# Antibody variants against ATP synthase subunit delta

The target was ATP synthase subunit delta from Atribacterota: MRDREKVKVITPFPLTDEQKDILYSKLSRIIRGPFLLEEEIDPSLIGGVVILWGEILIDCSVKTQLERLKERILREGIPHVHGR

The starting antibody Fv, numbered sequentially along its heavy (HC) and light (LC) chains, was: VH: QVQLVESGGGVVRPGRSLRLSCAASGFTFSVSRMNWVRQAPGKGLEWVAYIEDGGSTTYYRDSVKGRFTISRDDSKNTLYLQMNSLRTEDTAVYYCARGLPVHWKRGHKGYVIVVWGLGTTVTVSS VL: DIVMTQSPLSLSVTPGEPASISCRSSQSLVDGKGRSQLDWYLQKPGHSPQLLIYLASYRLSGVPDRFSGSGSGTEYTLKISRVEAEDVGVYYCMQSLNSSSTFGQGTKLEIK

This is the structural model for those sequences.
């Protein structure tokens, strides 16, 4: 079941009013009709933003980038360091 | 699960004070607009006040302005209503309520009350 | 303050029949962006209010599609296409155009 009118925006720190205006303006171009915004603060993201809209997940958080790097290192090893 | 639980209601005589509390859980309280709405026995709903996130901006209905103070403590996820100089017409169930921003078309304005607490009863009688 | 006037104040409906509730405001609720700042709530007996419709015509997720809202300016209507027993309660319109919100008086819906 899809909840089209609710958008959850998860950030590591509260957005400034300017940042909110920019984000919400961009979301209004994607989402047809009115939407309800639920802000959530999750410091574990470190940086970036996660957006949930129904089944759609947009994850641009630093936490996710670091987890991807961690998984790569555990699978492939640490990249070799060159003396030059 | 979003929850809002009010407390601090009671029976008091006119002219006295009460402080209502609302414990919030299941959402990020510090970035939410919060409201108090009341309902006199057998009567309709009456908006009382709201406070913006950050706590710097407050709004009150005219009949309580100067007597009631809405405040928040984000470290405790708690909303407050300090009610001074109580009158018999302040007798009501007081609801804590969470507002969410509504966005549609250019211009990011509007709030809709989406979650209500269970209410706490204030009775002002001589 | 913007005065909100509901009619009727009480409504008795046979199950399966339609119901219509009107809400009139003392001034236009349309903001500078053309949005109608009018919401509808239902308070079921013994419960806290719940949101049904926002911005005059948009149903909250989970609200049955038999509920619809319409109107603009100073006149707004909530319609229930086929009333069910669970629809019993008091319906309120609320304006949020200004910094202080106001509710209508409420319309009590009962089943005949």
């Amino acid at each position: 079941m899809r909840d089209r009118e609710k958008v959850k925006v998860i950030t590591p720190f509260p957005l400034t009013d300017e940042q909110k205006d920019i984000l919400y303006s961009k979301l209004s171009r994607i989402i047809r009709g009115p939407f309800l915004l639920e802000e959530e603060i999750d410091p574990s993201l470190i940086g970036g933003v996660v957006i949930l809209w129904g089944e759609i997940l947009i994850d641009c958080s630093v936490k996710t980038q670091l987890e991807r790097l961690k998984e790569r290192i555990l699978r492939e090893g640490i990249p070799h360091v060159h003396g030059r | 699960q979003v929850q809002l639980v009010e407390s601090g209601g009671g029976v008091v005589r006119p002219g006295r004070s009460l402080r209502l509390s609302c414990a919030a859980s299941g959402f990020t309280f510090s970035v939410s607009r919060m409201n108090w709405v009341r309902q006199a026995p057998g009567k309709g709903l009456e908006w009382v006040a709201y406070i913006e996130d950050g706590g710097s901006t407050t709004y009150y209905r005219d009949s309580v302005k100067g007597r009631f103070t809405i405040s928040r403590d984000d470290s405790k996820n708690t909303l407050y209503l300090q009610m001074n100089s109580l009158r018999t017409e302040d007798t009501a169930v007081y609801y804590c309520a969470r507002g969410l921003p509504v966005h549609w078309k250019r211009g990011h304005k509007g709030y809709v009350i989406v979650v209500w607490g269970l209410g706490t009863t204030v009775t002002v009688s001589s | 303050d913007i005065v909100m006037t509901q009619s009727p104040l009480s409504l008795s409906v046979t199950p399966g029949e339609p119901a219509s509730i009107s809400c009139r405001s003392s001034q236009s609720l349309v903001d500078g962006k053309g949005r109608s700042q009018l919401d509808w709530y239902l308070q079921k007996p013994g419960h806290s209010p719940q949101l049904l419709i926002y911005l005059a015509s948009y149903r909250l997720s989970g609200v049955p599609d038999r509920f619809s809202g319409s109107g603009s300016g100073t006149e707004y209507t909530l319609k229930i296409s086929r009333v069910e027993a669970e629809d019993v309660g008091v319906y309120y319109c609320m304006q949020s155009l200004n910094s202080s919100s106001t509710f209508g008086q409420g319309t009590k819906l009962e089943i005949k």

All structures and outcomes described here were computed predictions, and none was verified by measurement.

Variant 1. When the binder carried HC R98→N, HC W104→H and LC L55→E, its predicted affinity fell. In the starting design, HC R98 formed a salt bridge with target E38, HC W104 lay against target G33 and P34, and LC L55 also touched that proline. The variant could not be placed reliably, but removing a charge pair and making the proline's surroundings more polar were both plausible costs.

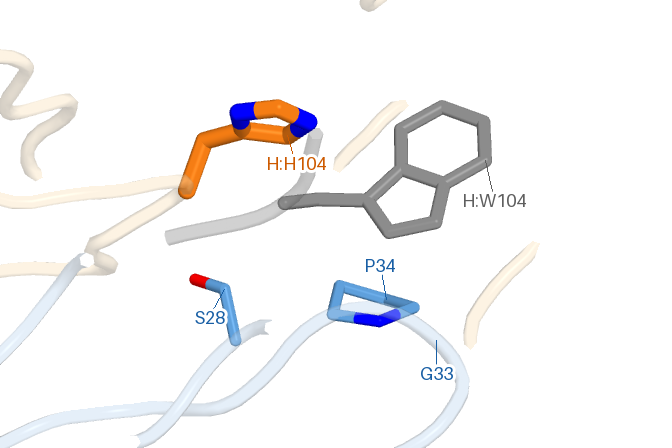
HC W104→H, overlaid on the earlier pose, with the old side chain in gray, the new one in orange and target S28, G33 and P34 in blue. Dashes in these pictures mark polar contacts in a single prediction; some don't hold up in repeat predictions, and the text doesn't count them.

Variant 2. Computationally, the binder carrying HC H103→I, HC K109→R and LC Q37→L bound more favorably than the starting design, and it became the current lead. HC I103 kept the histidine's backbone hydrogen bond to target F35 and its packing against target Y24 and F35, aromatic residues that may prefer a nonpolar neighbor. HC R109 reached target Y24, whereas the lysine had no stable partner. LC position 37 made no lasting target contact with either side chain.

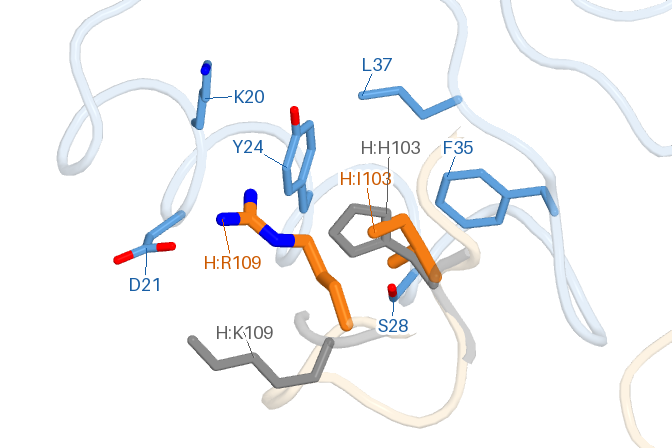
HC H103→I and HC K109→R with target K20, D21, Y24 and F35.

Variant 3. The HC P101→Q, HC V112→Y and LC S61→R variant was expected to bind far less tightly than the current lead. HC P101 had packed against target L37 and shared a backbone hydrogen bond with it, HC V112 had met target L36, and LC S61 had hydrogen-bonded to target D3 and E5. Larger side chains may have crowded these sites, though no dependable structure emerged to show it.

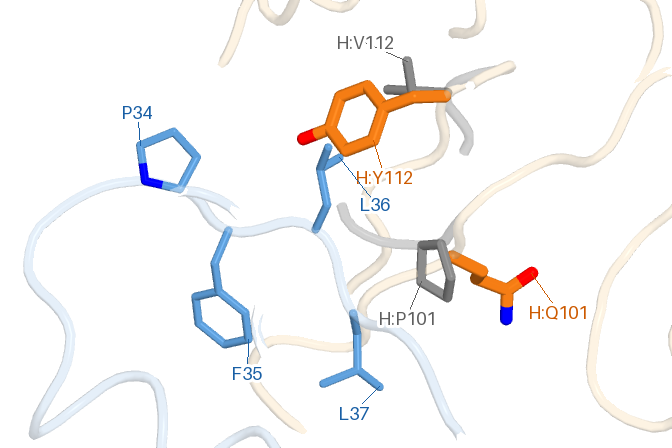
HC P101→Q and HC V112→Y, overlaid on the earlier pose, with target L36 and L37.

Variant 4. HC P101→I with LC L60→R: predicted binding improved over the current lead, and both mutations were carried forward. HC I101 preserved the backbone bond and packing with target L37. LC R60 still lay against target E5 but added a salt bridge, which leucine could not offer. Elsewhere, HC R109 paired with target D21 and LC Y54 hydrogen-bonded to target E5, while HC R98 lost its packing against target E38. Better matching of the target's acidic residues probably contributed.

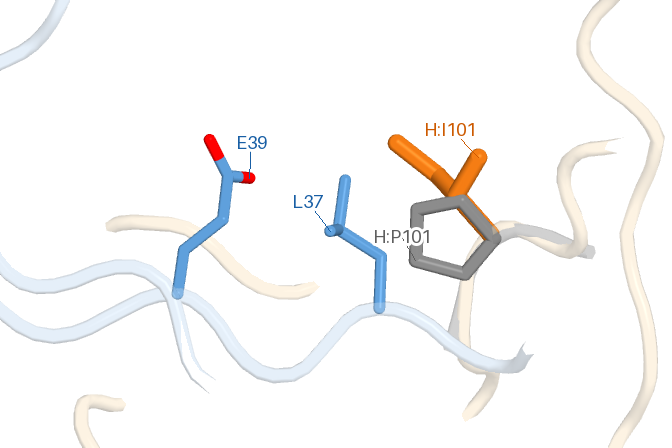
HC P101→I with target L37 and E39.

Variant 5. With HC T28→I, HC R106→K and LC Y58→N, the binder's predicted affinity fell sharply. HC T28 had rested on target I41 and LC Y58 on target P34, while HC R106 only grazed target S25 and S28. The new binding geometry was uncertain. Losing an aromatic ring beside the proline, or adding bulk beside target I41, could have been responsible.

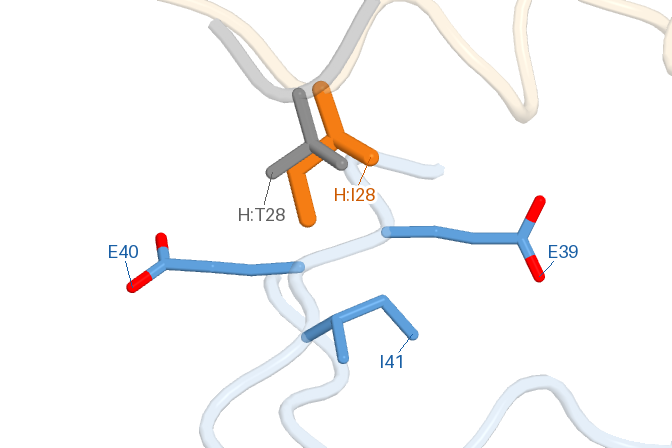
HC T28→I, overlaid on the earlier pose, with target E39, E40 and I41.

Variant 6. In the calculations, the binder carrying HC I101→W and HC R109→L bound comparably to the current lead, which was retained. HC W101 kept the backbone bond to target L37 but lost the packing. HC L109 gave up the arginine's salt bridges to target D17 and D21 and its contact with target K20. HC D53 also lost its bridge to that lysine, while HC L100 gained contact with target E38. The contacts did not readily explain the even result, although exposed salt bridges often contribute little.

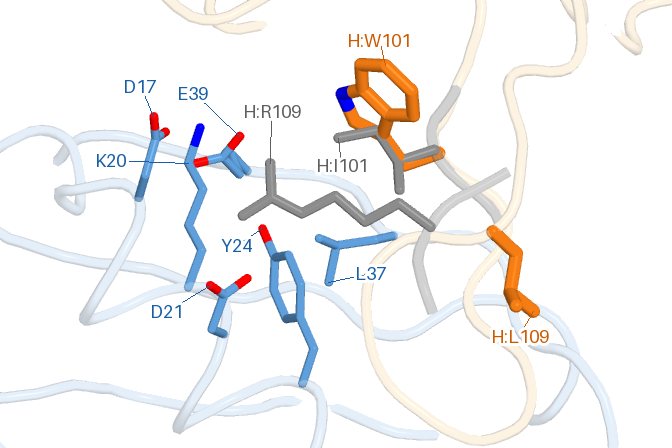
HC I101→W and HC R109→L with target D17, K20, D21 and L37.

Variant 7. The HC R106→N and HC V112→I variant was predicted to bind much more weakly than the current lead. HC R106 had only brushed target S25 and S28, as had HC V112 with target L36. Such slight contacts did not account for so large a loss, and the variant gave no trustworthy pose to examine.

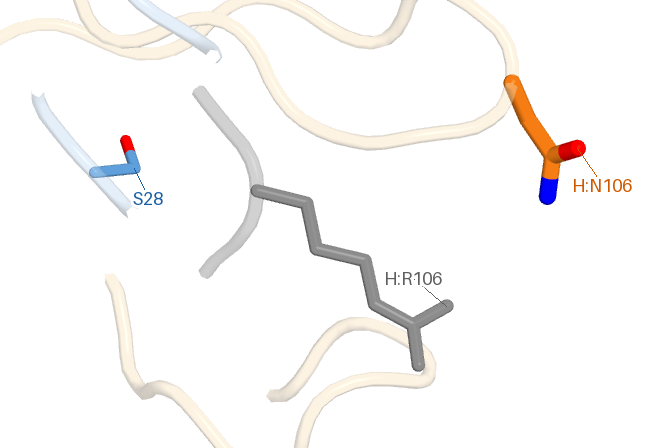
HC R106→N, overlaid on the earlier pose, with target S28.

Variant 8. HC I103→L with LC Y54→W: modelled binding held steady, and neither mutation was kept. HC L103 retained the isoleucine's interactions with target Y24 and F35 and also reached target L37. LC W54 still hydrogen-bonded to target E5 and covered target P34 and L36, trading packing on the glutamate for packing on target F35. HC V112 gained contact with target L36 as HC V102 lost it. Both replacements apparently conserved the chemistry that mattered.

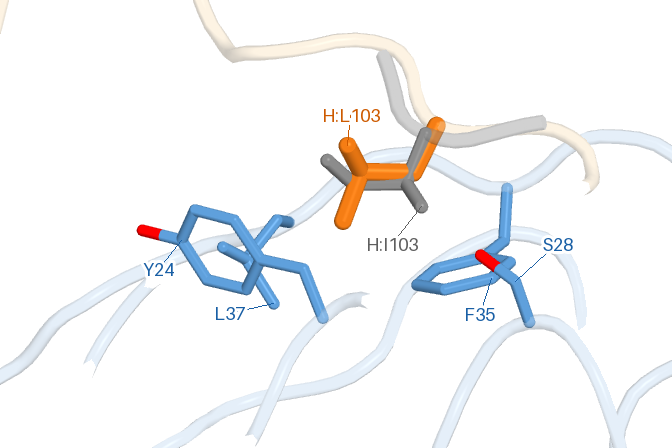
HC I103→L with target Y24, F35 and L37.

Variant 9. When the binder carried HC T28→M and HC R109→Y, its computed affinity dropped steeply, and its position on the target became unclear. Methionine put a longer chain where HC T28 had met target I41, and tyrosine could not reproduce the salt bridges of HC R109 to target D17 and D21. Since variant 6 had tolerated losing those bridges, suspicion fell more on the methionine.

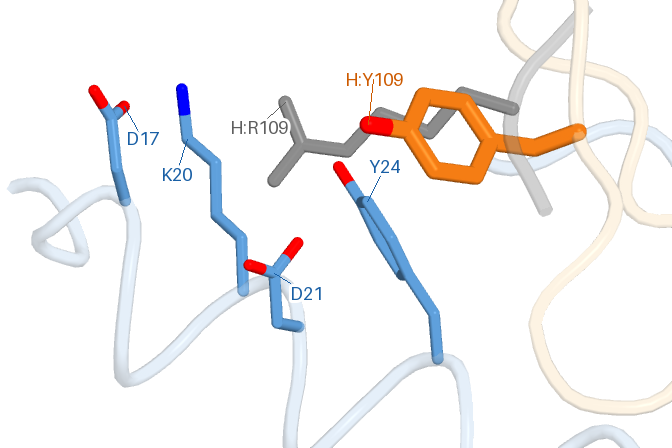
HC R109→Y with target D17, K20, D21 and Y24.

Variant 10. Computationally, the binder carrying HC T28→I and HC V102→L bound far less favorably than the current lead, with no convincing arrangement on the target. HC T28 and HC V102 had packed against target I41 and L36, respectively, both in strands. Their larger replacements may not have fitted. HC T28→I had also appeared in variant 5, but neither variant isolated it.

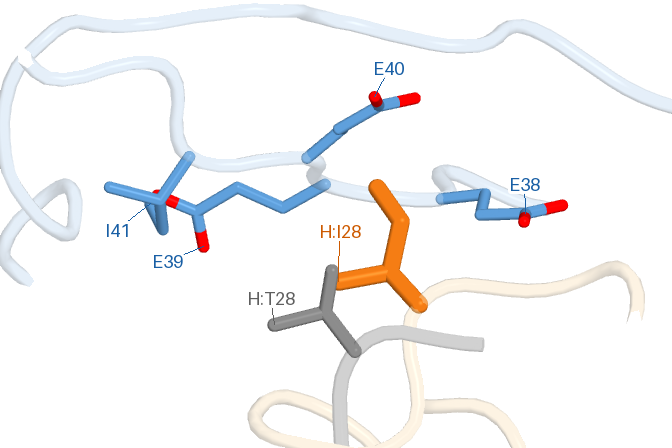
HC T28→I with target E38, E39, E40 and I41.

Variant 11. The HC R106→P, HC R109→Y and LC R60→K variant was expected to bind about as well as the current lead, and was not adopted. HC P106 settled against target S28 and R29, and HC Y109 exchanged the arginine's salt bridges for packing on target Y24. LC K60 kept the bridge to target E5 and touched target L36, suggesting that either positive side chain could serve. The tolerance of HC Y109 here further implicated the methionine in variant 9.

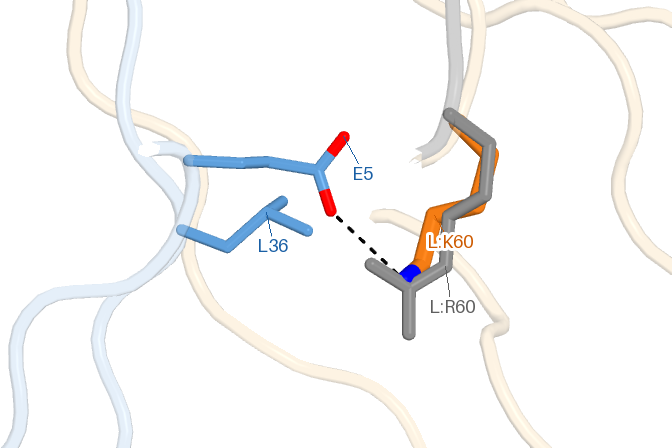
LC R60→K with target E5 and L36.

Variant 12. HC T28→Y with LC Y54→I: predicted binding deteriorated relative to the current lead. HC Y28 kept contact with target I41 and extended to target E40. The framework residue LC Y54 had hydrogen-bonded to target E5 and packed against target E5, P34 and L36, whereas isoleucine reached only the leucine. Losing the ring and its hydroxyl was a likely cost, though bulk at HC position 28 may also have mattered.

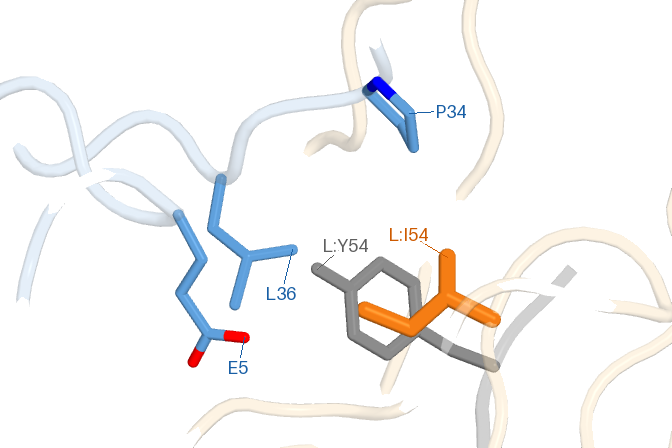
LC Y54→I with target E5, P34 and L36.

Variant 13. Given HC I103→H, HC W104→Y and HC R106→D, the binder lost predicted affinity. HC H103 still engaged target Y24 and F35, HC Y104 still covered target G33 and P34, and HC D106 gained a hydrogen bond to target S28. These contacts offered no clear explanation. Possible costs were the return of a polar histidine beside the aromatic pair and a new approach of HC R109 to the like-charged target K20.

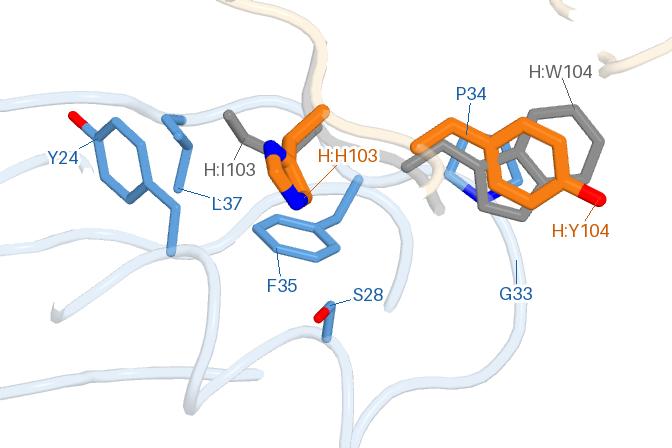
HC I103→H and HC W104→Y with target Y24, G33, P34 and F35.

Variant 14. In the model, the binder carrying HC E52→D and HC W104→Y bound more favorably than the current lead and replaced it. HC Y104 kept the tryptophan's contact with target P34 but not with target G33, and neither acid at HC position 52 steadily touched the target. The benefit may have been indirect: HC V112 now packed against target L36, and HC R33 formed a salt bridge with target E39, despite also nearing the positive target K20.

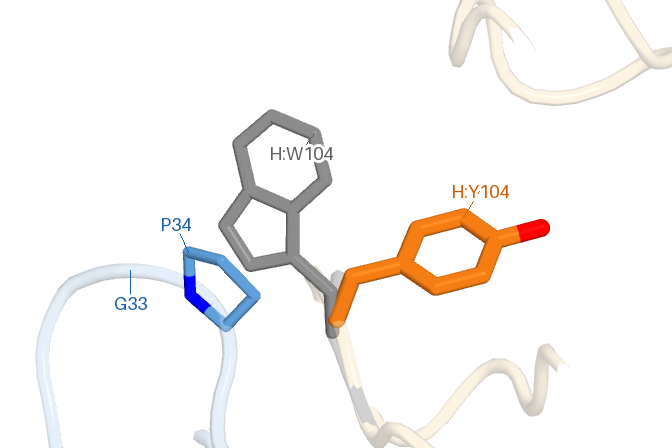
HC W104→Y with target G33 and P34.

Variant 15. The HC D53→N, HC R98→K and HC L100→P variant was predicted to bind far less tightly than the current lead, and could not be positioned with confidence. HC D53 and HC R98 had formed salt bridges with target K20 and E38, respectively, and HC L100 had contacted target L36. Asparagine removed a charge, lysine shortened another's reach, and proline may have distorted CDR-H3 just before its backbone pairing with the target.

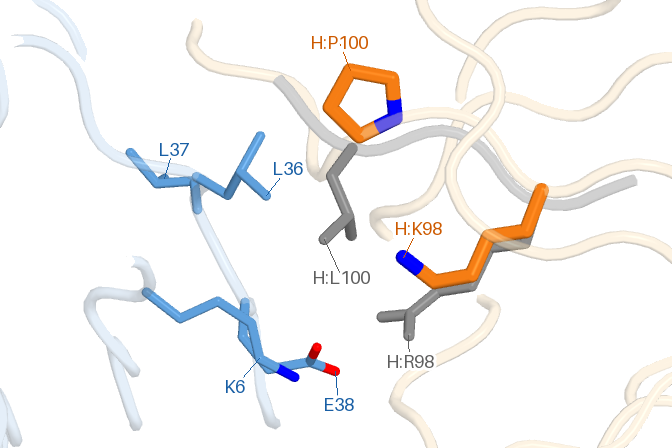
HC R98→K and HC L100→P, overlaid on the earlier pose, with target L36, L37 and E38.

Variant 16. HC G99→D with LC R35→Y: computed binding was about unchanged, and the current lead stood. Neither original residue had a steady target contact, and only LC Y35 acquired one, with target P34. HC R98 and HC L100 gained packing against target E38, but HC R33 lost its bridge to target E39 and HC V112 its packing with target L36. The gains and losses may have cancelled.

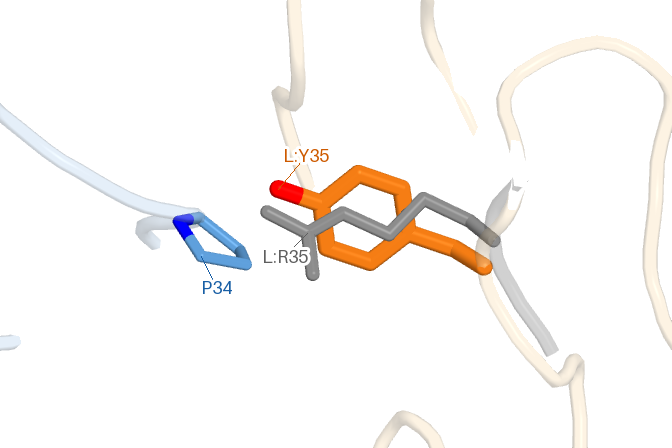
LC R35→Y with target P34.

Variant 17. When the binder carried HC R33→N, HC I103→F and HC Y104→T, its predicted affinity fell greatly. HC N33 lost the salt bridge to target E39, and HC T104 only skimmed target P34, where the ring had packed. HC F103 kept the isoleucine's contacts and added target L37, yet HC G107, HC R109 and HC V112 all lost interactions. This suggested a wider loosening of CDR-H3 that could not be assigned to one mutation.

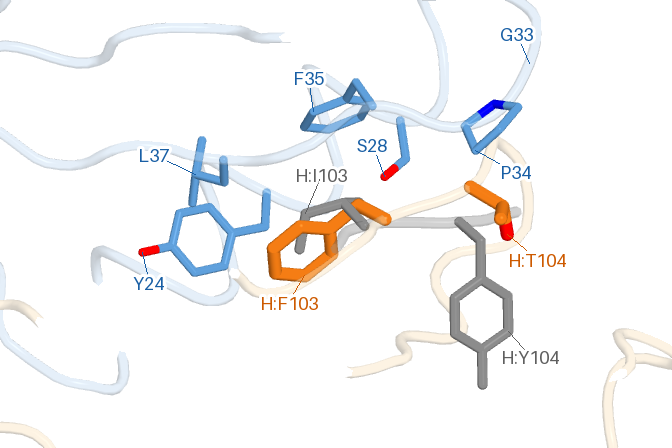
HC I103→F and HC Y104→T with target Y24, P34, F35 and L37.

The best design was variant 14, which combined HC E52→D, HC P101→I, HC H103→I, HC W104→Y, HC K109→R, LC Q37→L and LC L60→R. It was predicted to bind far better than the start, with moderate confidence in the modelled interface.

Its sequence was: VH: QVQLVESGGGVVRPGRSLRLSCAASGFTFSVSRMNWVRQAPGKGLEWVAYIDDGGSTTYYRDSVKGRFTISRDDSKNTLYLQMNSLRTEDTAVYYCARGLIVIYKRGHRGYVIVVWGLGTTVTVSS VL: DIVMTQSPLSLSVTPGEPASISCRSSQSLVDGKGRSLLDWYLQKPGHSPQLLIYLASYRRSGVPDRFSGSGSGTEYTLKISRVEAEDVGVYYCMQSLNSSSTFGQGTKLEIK

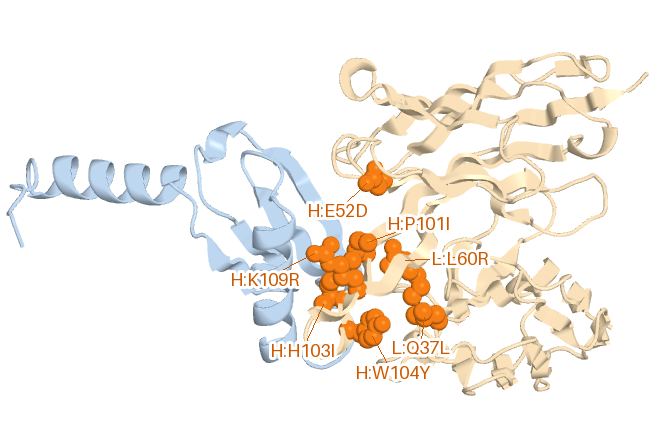
The final complex, with the target in pale blue, the binder in pale orange and side chains that differ from the start as orange spheres.

Overall, the predictions favored a CDR-H3 that paired with the target's strand, through backbone bonds from HC positions 101 and 103 to target L37 and F35. Nonpolar side chains suited this stretch: isoleucine at HC 101, isoleucine or leucine at HC 103, and HC L100, HC V102 and HC V112 around target L36. Target P34 was best served by aromatic rings at HC 104 and LC 58, alongside LC L55. Near target E5, the favored designs had a positive charge at LC 60 and a hydrogen-bonding aromatic at LC 54. They also kept the small HC T28 against target I41, and the best paired HC R98, HC R33 and HC D53 with target E38, E39 and K20, while HC 109 was more forgiving.

Because mutations always came in groups, the cautions remained inferences. The predictions argued against enlarging HC T28, HC V102 or HC V112, placing proline at HC 100, replacing HC R98, or surrounding target P34 with smaller, more polar side chains.